# Mutating a minibinder against an Enterobacterales MPN domain-containing protein

Target sequence: MSEITLQYTTSQATKELVERALRAIKSDFMAAESEPGIVSPAMFVDYLRLQLSDHEREHFCVIFLDNQNRIIEAEIIFSGTLDHVSIHPRIIARKALLRNAAAVLLAHNHPSGEVNPSQTDKTVTEHIVKCLSMLDIKTLDHMIVSPGENHYSFAEHGLL

Starting binder: GKARLLAEIDRQRRQLRREVRRAKRKYPRHAAEIERAGRSADRVFARIRRIVAAFPDTPENNAALRKRALSEMSLFMAYFSFHVHMIARQ

Here is the predicted structure of the unmutated complex.
Amino acid sequence: MSEITLQYTTSQATKELVERALRAIKSDFMAAESEPGIVSPAMFVDYLRLQLSDHEREHFCVIFLDNQNRIIEAEIIFSGTLDHVSIHPRIIARKALLRNAAAVLLAHNHPSGEVNPSQTDKTVTEHIVKCLSMLDIKTLDHMIVSPGENHYSFAEHGLL
Amino acid sequence: GKARLLAEIDRQRRQLRREVRRAKRKYPRHAAEIERAGRSADRVFARIRRIVAAFPDTPENNAALRKRALSEMSLFMAYFSFHVHMIARQ
């Protein structure tokens, strides 16, 4: 396996090197897990599949977390045809502030079975991240699930 | 510098241990499963610490590492919290 030579580089090159190293942790972690009780995205995905199992409509869910990453609340904030005019970052921000959330996890389902994010999904996520970051609220991941076995994590794909 | 970041990682590992103890007290019937989940999350934290320690100690490296490492640790802390939440709902 080719490894990046560690040396002093520009700030941008350093970001890429760090990101590559941290992605390698996730890969090693996933390859090593096999026992019940392993902490991973899989149980979160299974929960989301149960909560967002609608084969007809999209549901957009926000999980609000405190500053110790405990779950404060999970809420489906929109149901129906999702587009960027239907998901308003300020509403998510208001709900997060009212709960004193320090972080959120985002999730929605694709009834079609396709889990790759659309351009709309990416744009909405970017706007939510920007809005919440100005309020010191972290967006930890955005997970897309489907009725099938597949899921997509923005964090796993470096989009978060 | 790097020493500060490693100290912050160590603080987060101690926080995870506290959350594990809290969850085991709240759900004693599931203590063994909660303990396993806590060890699973801490293995990720330990690997992050090793990577941070292996990078050269420069301001640029430390800034990039701090942002990504702490964010990743927050994500796995949330996964632990969610795991406990799911155990409790059965």
């Amino acid at each position: 396996m080719s490894e990046i030579t560690l040396q002093y580089t520009t700030s941008q090159a350093t970001k890429e090197l760090v990101e590559r190293a941290l992605r390698a942790i996730k890969s090693d972690f996933m390859a090593a897990e096999s026992e019940p009780g392993i902490v991973s995205p899989a149980m979160f995905v299974d929960y989301l599949r149960l909560q967002l199992s609608d084969h007809e409509r999209e549901h957009f869910c926000v999980i609000f977390l405190d500053n110790q990453n405990r779950i404060i609340e999970a809420e489906i904030i929109f149901s129906g045809t999702l587009d960027h005019v239907s998901i308003h970052p300020r509403i998510i921000a208001r709900k997060a502030l009212l709960r004193n959330a320090a972080a959120v996890l985002l999730a929605h389902n694709h009834p079609s079975g396709e889990v790759n994010p659309s351009q709309t999904d990416k744009t909405v996520t970017e706007h939510i991240v920007k809005c919440l970051s100005m309020l010191d609220i972290k967006t930890l991941d955005h997970m897309i699930v489907s009725p099938g076995e597949n899921h997509y994590s923005f964090a796993e794909h470096g989009l978060l | 510098g790097k020493a500060r970041l490693l100290a912050e990682i160590d603080r987060q590992r101690r926080q995870l241990r506290r959350e594990v103890r809290r969850a085991k007290r709240k759900y004693p019937r599931h203590a063994a499963e909660i303990e396993r989940a806590g060890r699973s999350a801490d293995r990720v934290f330990a690997r992050i610490r090793r990577i941070v320690a292996a990078f050269p100690d420069t301001p640029e490296n430390n800034a990039a590492l701090r942002k990504r490492a702490l964010s990743e640790m927050s994500l796995f802390m949330a996964y632990f919290s969610f795991h406990v939440h799911m155990i409790a709902r059965q």

Nothing was measured in the lab, so every structure and every outcome here is a computed prediction.

## Serine 74 to alanine and phenylalanine 82 to tyrosine

This variant was a large predicted regression from the starting design, with no reliable binding pose. On binder helix 3, Ser74 had grazed the target's Asn69 and Leu140, while Phe82 sat against its Met43, Phe44, Tyr47 and Ile71. A hydroxyl may fit poorly in that greasy patch, but either mutation could have been responsible.

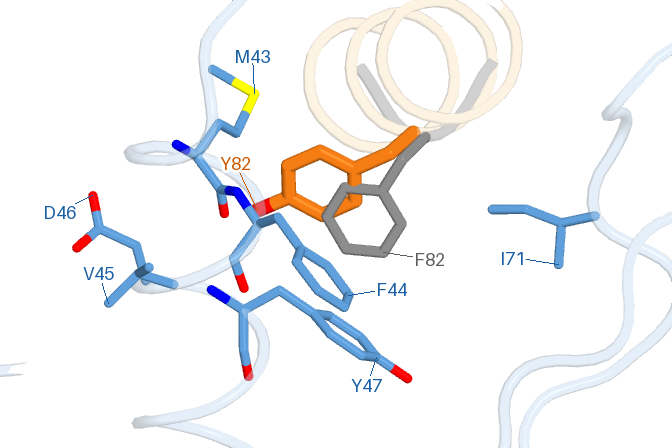
Phenylalanine 82 to tyrosine, overlaid on the earlier pose near target Met43, Phe44, Tyr47 and Ile71, with the old side chain gray, the new one orange and target residues blue. In every panel, a dashed line is a polar contact in that particular model; the text follows the consensus of the predictions, so the two can differ.

## Arginine 43 to alanine and alanine 78 to isoleucine

The predicted verdict was a badly impaired binder that could not be placed with confidence. Arg43, on helix 2, had only brushed the target's Ile38. Ala78, on helix 3, had lightly touched target Leu65, Asn69, Leu105 and Leu140. Isoleucine's branching close to the backbone may be awkward there, though the pairing left the cause open.

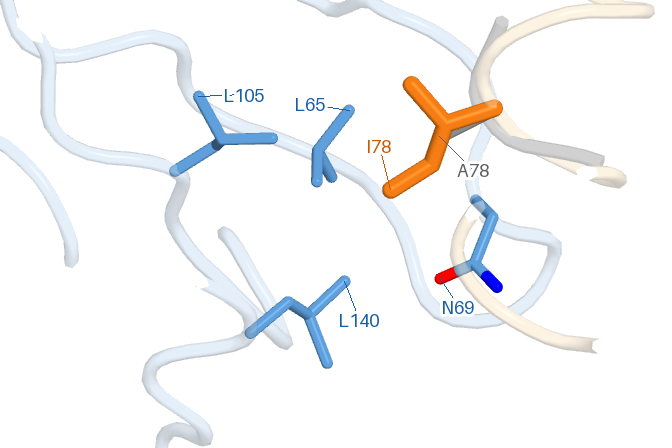
Alanine 78 to isoleucine, with target Leu65, Asn69, Leu105 and Leu140.

## Glutamate 19 to tryptophan and methionine 77 to leucine

In the prediction, this variant performed far worse than the running best and found no dependable pose. Glu19, on helix 1, had formed a salt bridge with the target's Arg70, and Met77, on helix 3, had rested on target Asn69. Losing either the charge pair or methionine's flexibility could have hurt.

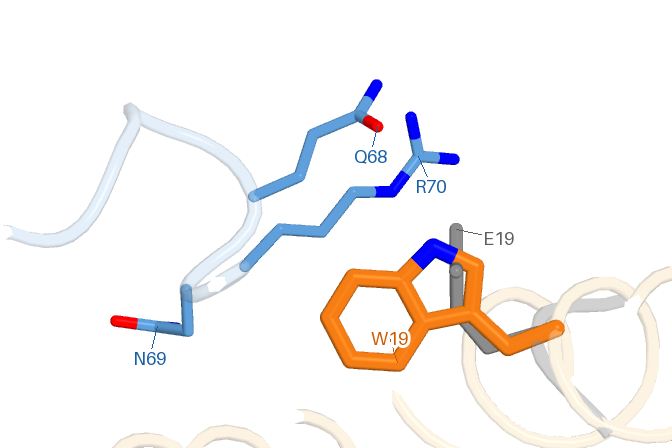
Glutamate 19 to tryptophan, beside target Gln68, Asn69 and Arg70.

## Alanine 78 to phenylalanine

This was a predicted improvement and became the running best. Where alanine had hardly reached the target, Phe78 packed against its Phe44, Leu65, Ile71 and Leu105. The flat ring probably filled vacant hydrophobic space, in a way that isoleucine may have been unable to.

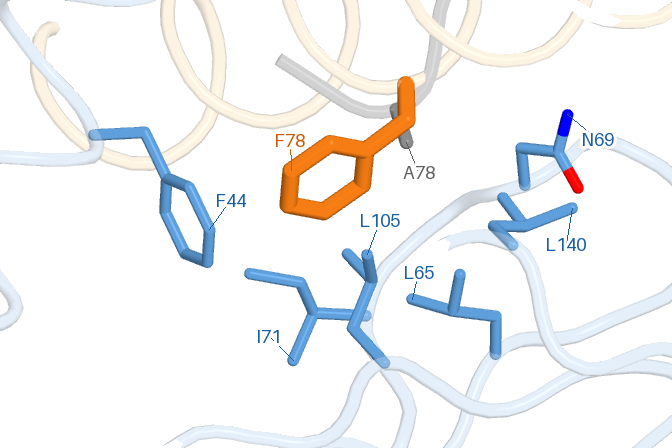
Alanine 78 to phenylalanine, among target Phe44, Leu65, Ile71 and Leu105.

## Phenylalanine 82 to valine

The computed verdict was a severely impaired binder with no trustworthy pose. This time position 82 changed alone. Valine is hydrophobic too, but was presumably too short to span the target's Met43, Phe44, Tyr47 and Ile71 as the ring had.

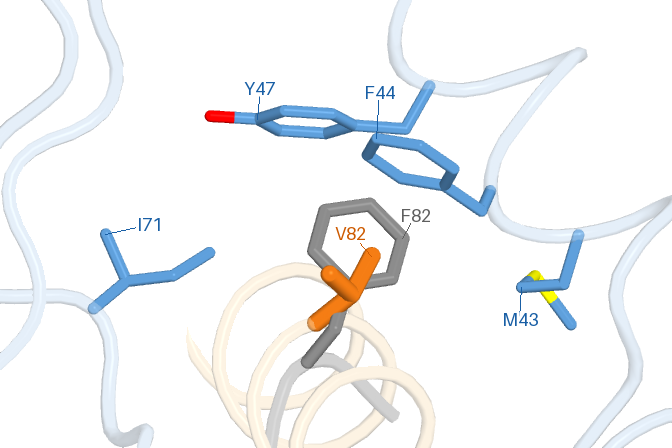
Phenylalanine 82 to valine, with target Met43, Phe44, Tyr47 and Ile71.

## Alanine 37 to isoleucine

The variant was predicted to perform on par with the running best and was not kept. On helix 2, a backbone hydrogen bond to the target's Gly37 gave way to packing on that residue. The binder's Phe76 gained contact with target Val39, while its His83 lost Gly37, so the changes may have cancelled out.

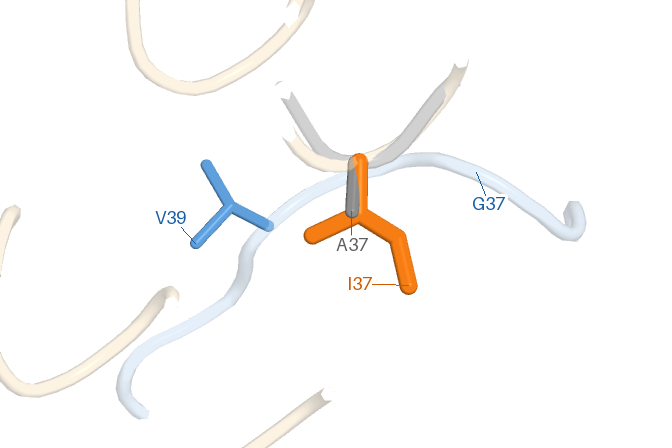
Alanine 37 to isoleucine, near target Gly37 and Val39.

## Glutamate 33 to lysine

The prediction showed essentially no change, and the running best stood. Neither side chain at this helix 2 position made lasting contact with the target, which probably explains why reversing the charge mattered so little. The binder's His85 lost its contact with target Ile71 at no evident cost.

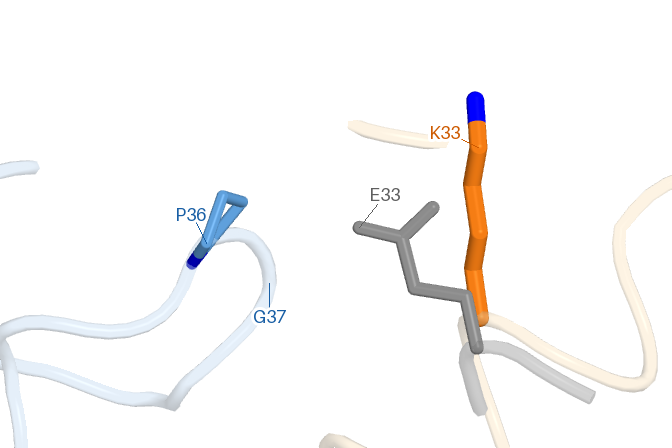
Glutamate 33 to lysine, with target Pro36 and Gly37.

## Isoleucine 48 to valine

The predicted verdict was an equivalent binder, so isoleucine stayed. Ile48, on helix 2, had skimmed the target's Leu22 and Ile25, and valine skimmed only Ile25. Such marginal contact apparently contributed little.

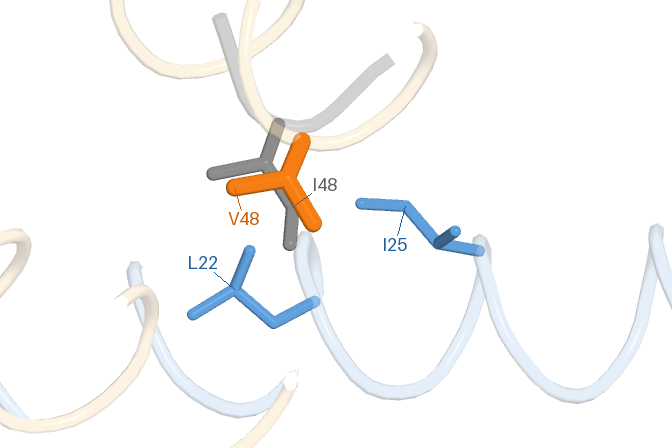
Isoleucine 48 to valine, beside target Leu22 and Ile25.

## Alanine 37 to methionine and serine 74 to tyrosine

Computed performance fell far below the running best, and no convincing pose emerged. Ala37 and Ser74 had made backbone hydrogen bonds with the target's Gly37 and Asn69, respectively. Since position 37 had tolerated isoleucine, crowding by the bulky Tyr74 seemed the likelier cause, though it was not tested alone.

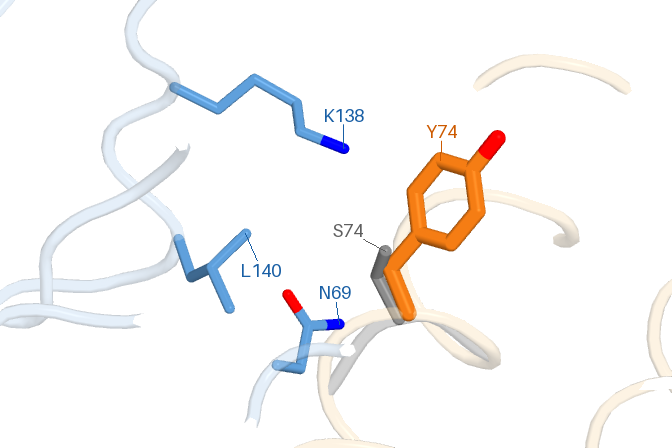
Serine 74 to tyrosine, overlaid on the earlier pose near target Asn69, Lys138 and Leu140.

## Glutamate 19 to asparagine and phenylalanine 82 to leucine

This was a steep predicted regression, without a reliable pose. Asparagine removed the charge that had paired with the target's Arg70, and leucine removed the ring lying against target Phe44 and Tyr47. The effects could not be separated, but the result fitted the valine variant in suggesting that position 82 needs more than hydrophobicity.

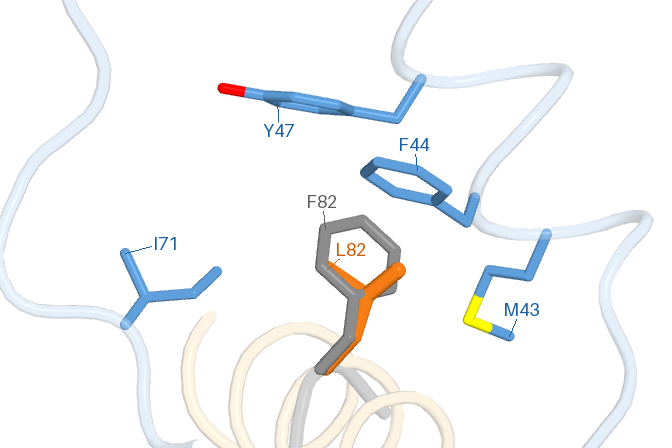
Phenylalanine 82 to leucine, overlaid on the earlier pose with target Met43, Phe44, Tyr47 and Ile71.

## Arginine 43 to glutamate and tyrosine 79 to valine

The computed verdict was a heavily impaired binder whose placement was uncertain. Tyr79, on helix 3, had covered the target's Pro41 and Phe44, whereas Arg43 had only grazed target Ile38. Aromatic rings stack well on proline, so losing the tyrosine was a plausible cause, although the charge reversal could also have contributed.

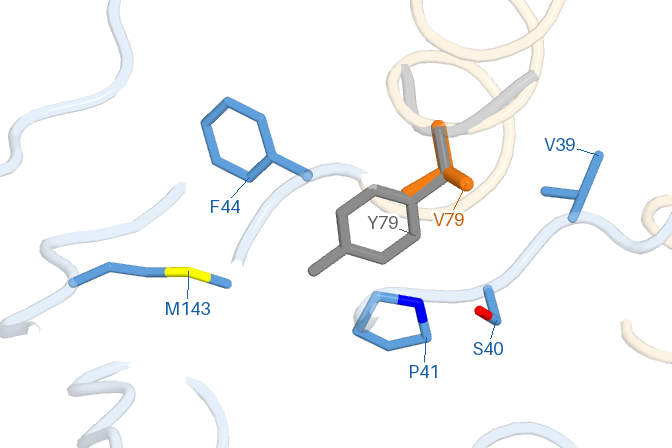
Tyrosine 79 to valine, overlaid on the earlier pose near target Ser40, Pro41 and Phe44.

## Glutamate 33 to serine and arginine 43 to leucine

This variant was predicted to outperform the running best, and both mutations were carried forward. Position 33 still had no stable target contact, and position 43 lost its faint touch on target Ile38, so the contacts did not explain the gain. Arg43 was evidently dispensable here, which cast more suspicion on the mutations paired with it earlier.

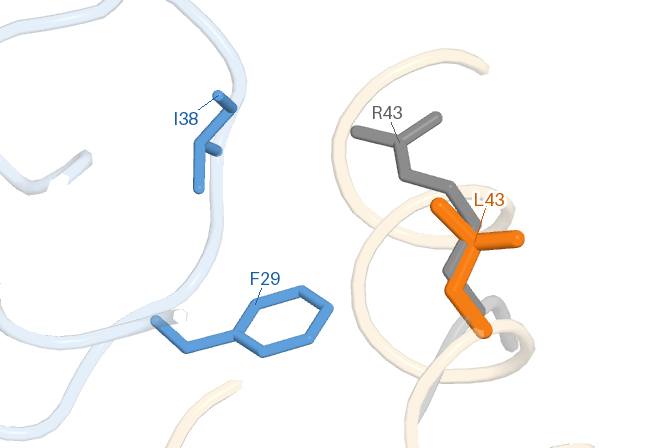
Arginine 43 to leucine, with target Phe29 and Ile38.

## Isoleucine 51 to glutamine

This was a predicted improvement on the running best and replaced it. Ile51, on helix 2, had packed against the target's Ala21 and Ile25. Gln51 made no lasting contact, and the binder shifted. Its Val44 left target Phe29, and its Arg47 lost both Ile25 and a salt bridge to Asp28.

In exchange, binder His83 and Met86 settled on target Phe29, although binder Arg89 came near the like-charged target Lys26. Giving up a hydrophobic contact on helix 2 may have let helix 3 seat better.

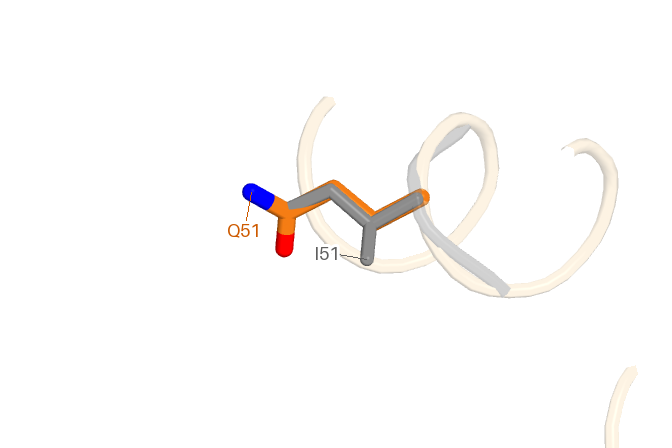
Isoleucine 51 to glutamine, with the old binder overlaid on the new pose and no target residue close enough to draw.

## Phenylalanine 78 to glutamate

The predicted verdict was a greatly impaired binder with no credible pose. The ring had nestled among the target's Phe44, Leu65, Ile71 and Leu105. Glutamate probably both sacrificed that packing and brought a charge, costly to bury, into a nonpolar pocket.

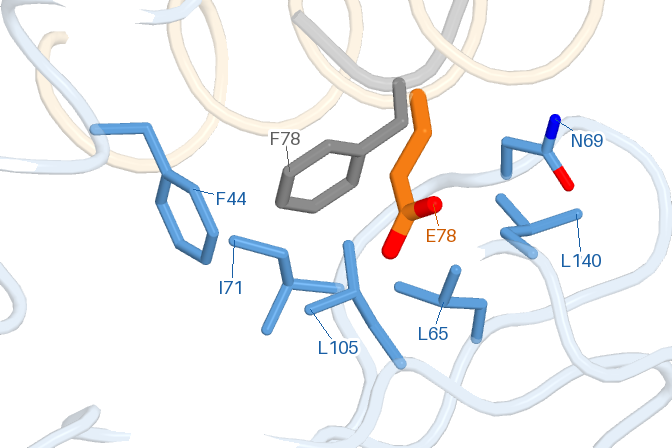
Phenylalanine 78 to glutamate, overlaid on the earlier pose among target Phe44, Leu65, Ile71 and Leu105.

## Glutamate 19 to glutamine and methionine 86 to arginine

In the prediction, this variant performed worse than the running best and was dropped. Gln19 hydrogen-bonded to the backbone of the target's Gln68 but lost the Arg70 salt bridge. On helix 3, Met86 had lain against target Lys26 and Phe29, while Arg86 met target Met43 instead. The binder's Gln15 also lost its hold on Gln68, and its His83 left Phe29. Either set of losses could account for the decline.

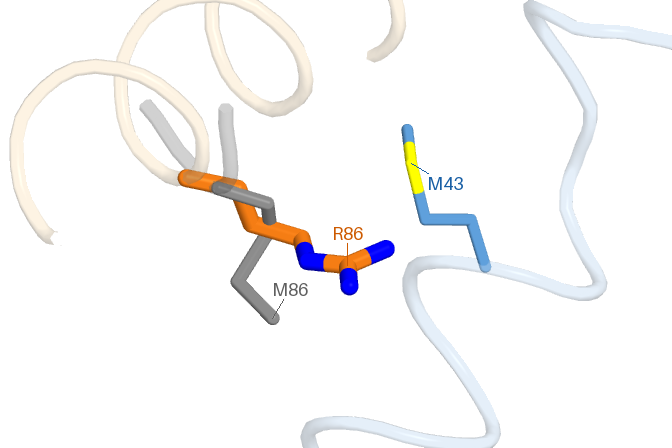
Methionine 86 to arginine near target Met43, with the old binder overlaid on the new pose.

## Arginine 22 to isoleucine and phenylalanine 76 to tyrosine

The computed result was no real change, and neither mutation was kept. On helix 1, Ile22 removed a like-charge pairing with the target's Arg70 but also most of the packing against it, perhaps an even trade. On helix 3, Tyr76 rested on target Val39 just as phenylalanine had.

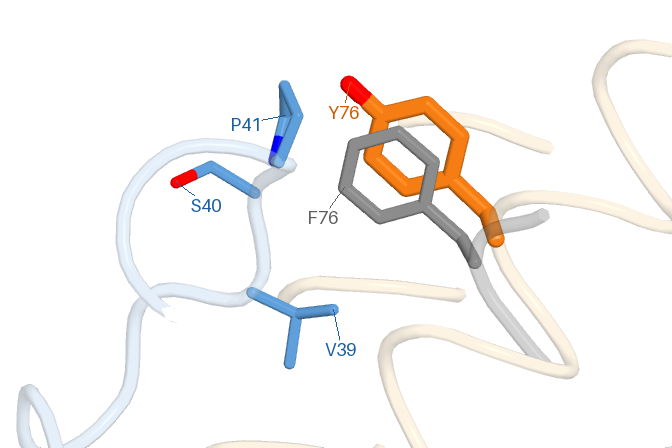
Phenylalanine 76 to tyrosine, beside target Val39, Ser40 and Pro41.

## Histidine 85 to tryptophan and glutamine 90 to arginine

The predicted verdict was an improved binder, and both mutations were kept. On helix 3, His85 had touched the target's Ile4 and Ile71. Trp85 retained Ile71 and traded Ile4 for Met1 and Tyr47. At the binder's tail, Gln90 had packed on target Met30, whereas Arg90 only brushed Lys26, and binder Arg89 no longer faced that lysine's charge. Broader aromatic packing or reduced repulsion may have helped, but neither mutation was tested alone.

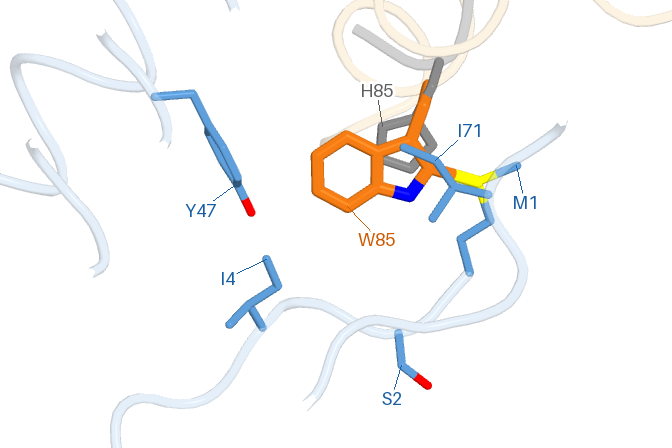
Histidine 85 to tryptophan, with target Met1, Ile4, Tyr47 and Ile71.

## The final design

That last variant was the best overall: GKARLLAEIDRQRRQLRREVRRAKRKYPRHAASIERAGRSADLVFARIRRQVAAFPDTPENNAALRKRALSEMSLFMFYFSFHVWMIARR

It carried Ser33, Leu43, Gln51, Phe78, Trp85 and Arg90. Its interface was predicted with confidence, and it ranked far above the starting design.

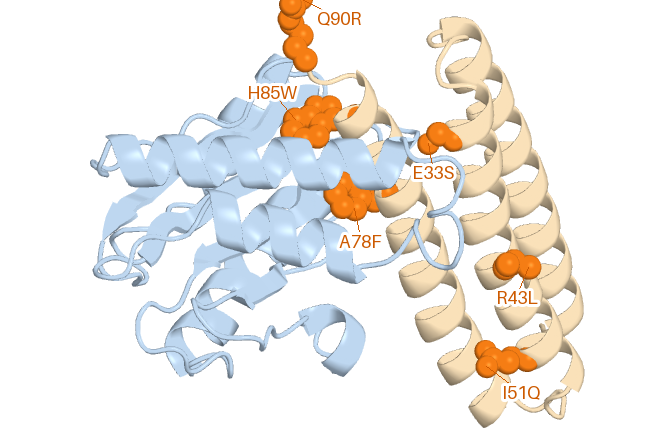
The final complex, with the target pale blue, the binder pale orange and the side chains that differ from the start as orange spheres.

## What this target wants from a binder

The predictions favored aromatic side chains along binder helix 3. The firmest evidence was for Phe78, against target Phe44, Leu65, Ile71 and Leu105, and Phe82, against target Met43, Phe44, Tyr47 and Ile71. Tyr79 over target Pro41 and Trp85 beside target Tyr47 looked useful too, though both were judged only in paired mutations.

Around that core, the predictions leaned toward keeping binder Glu19 for its salt bridge with target Arg70, and Ser74 next to target Asn69. Every variant replacing either fared worse, always alongside a second mutation. Helix 2 was more forgiving: positions 33, 37 and 48 each tolerated a substitution, and polar glutamine beat isoleucine at 51.

The clearest things to avoid, according to the predictions, were a negative charge at binder position 78 and a small aliphatic side chain at 82. No variant that replaced Phe82, even with tyrosine, kept a reliable pose.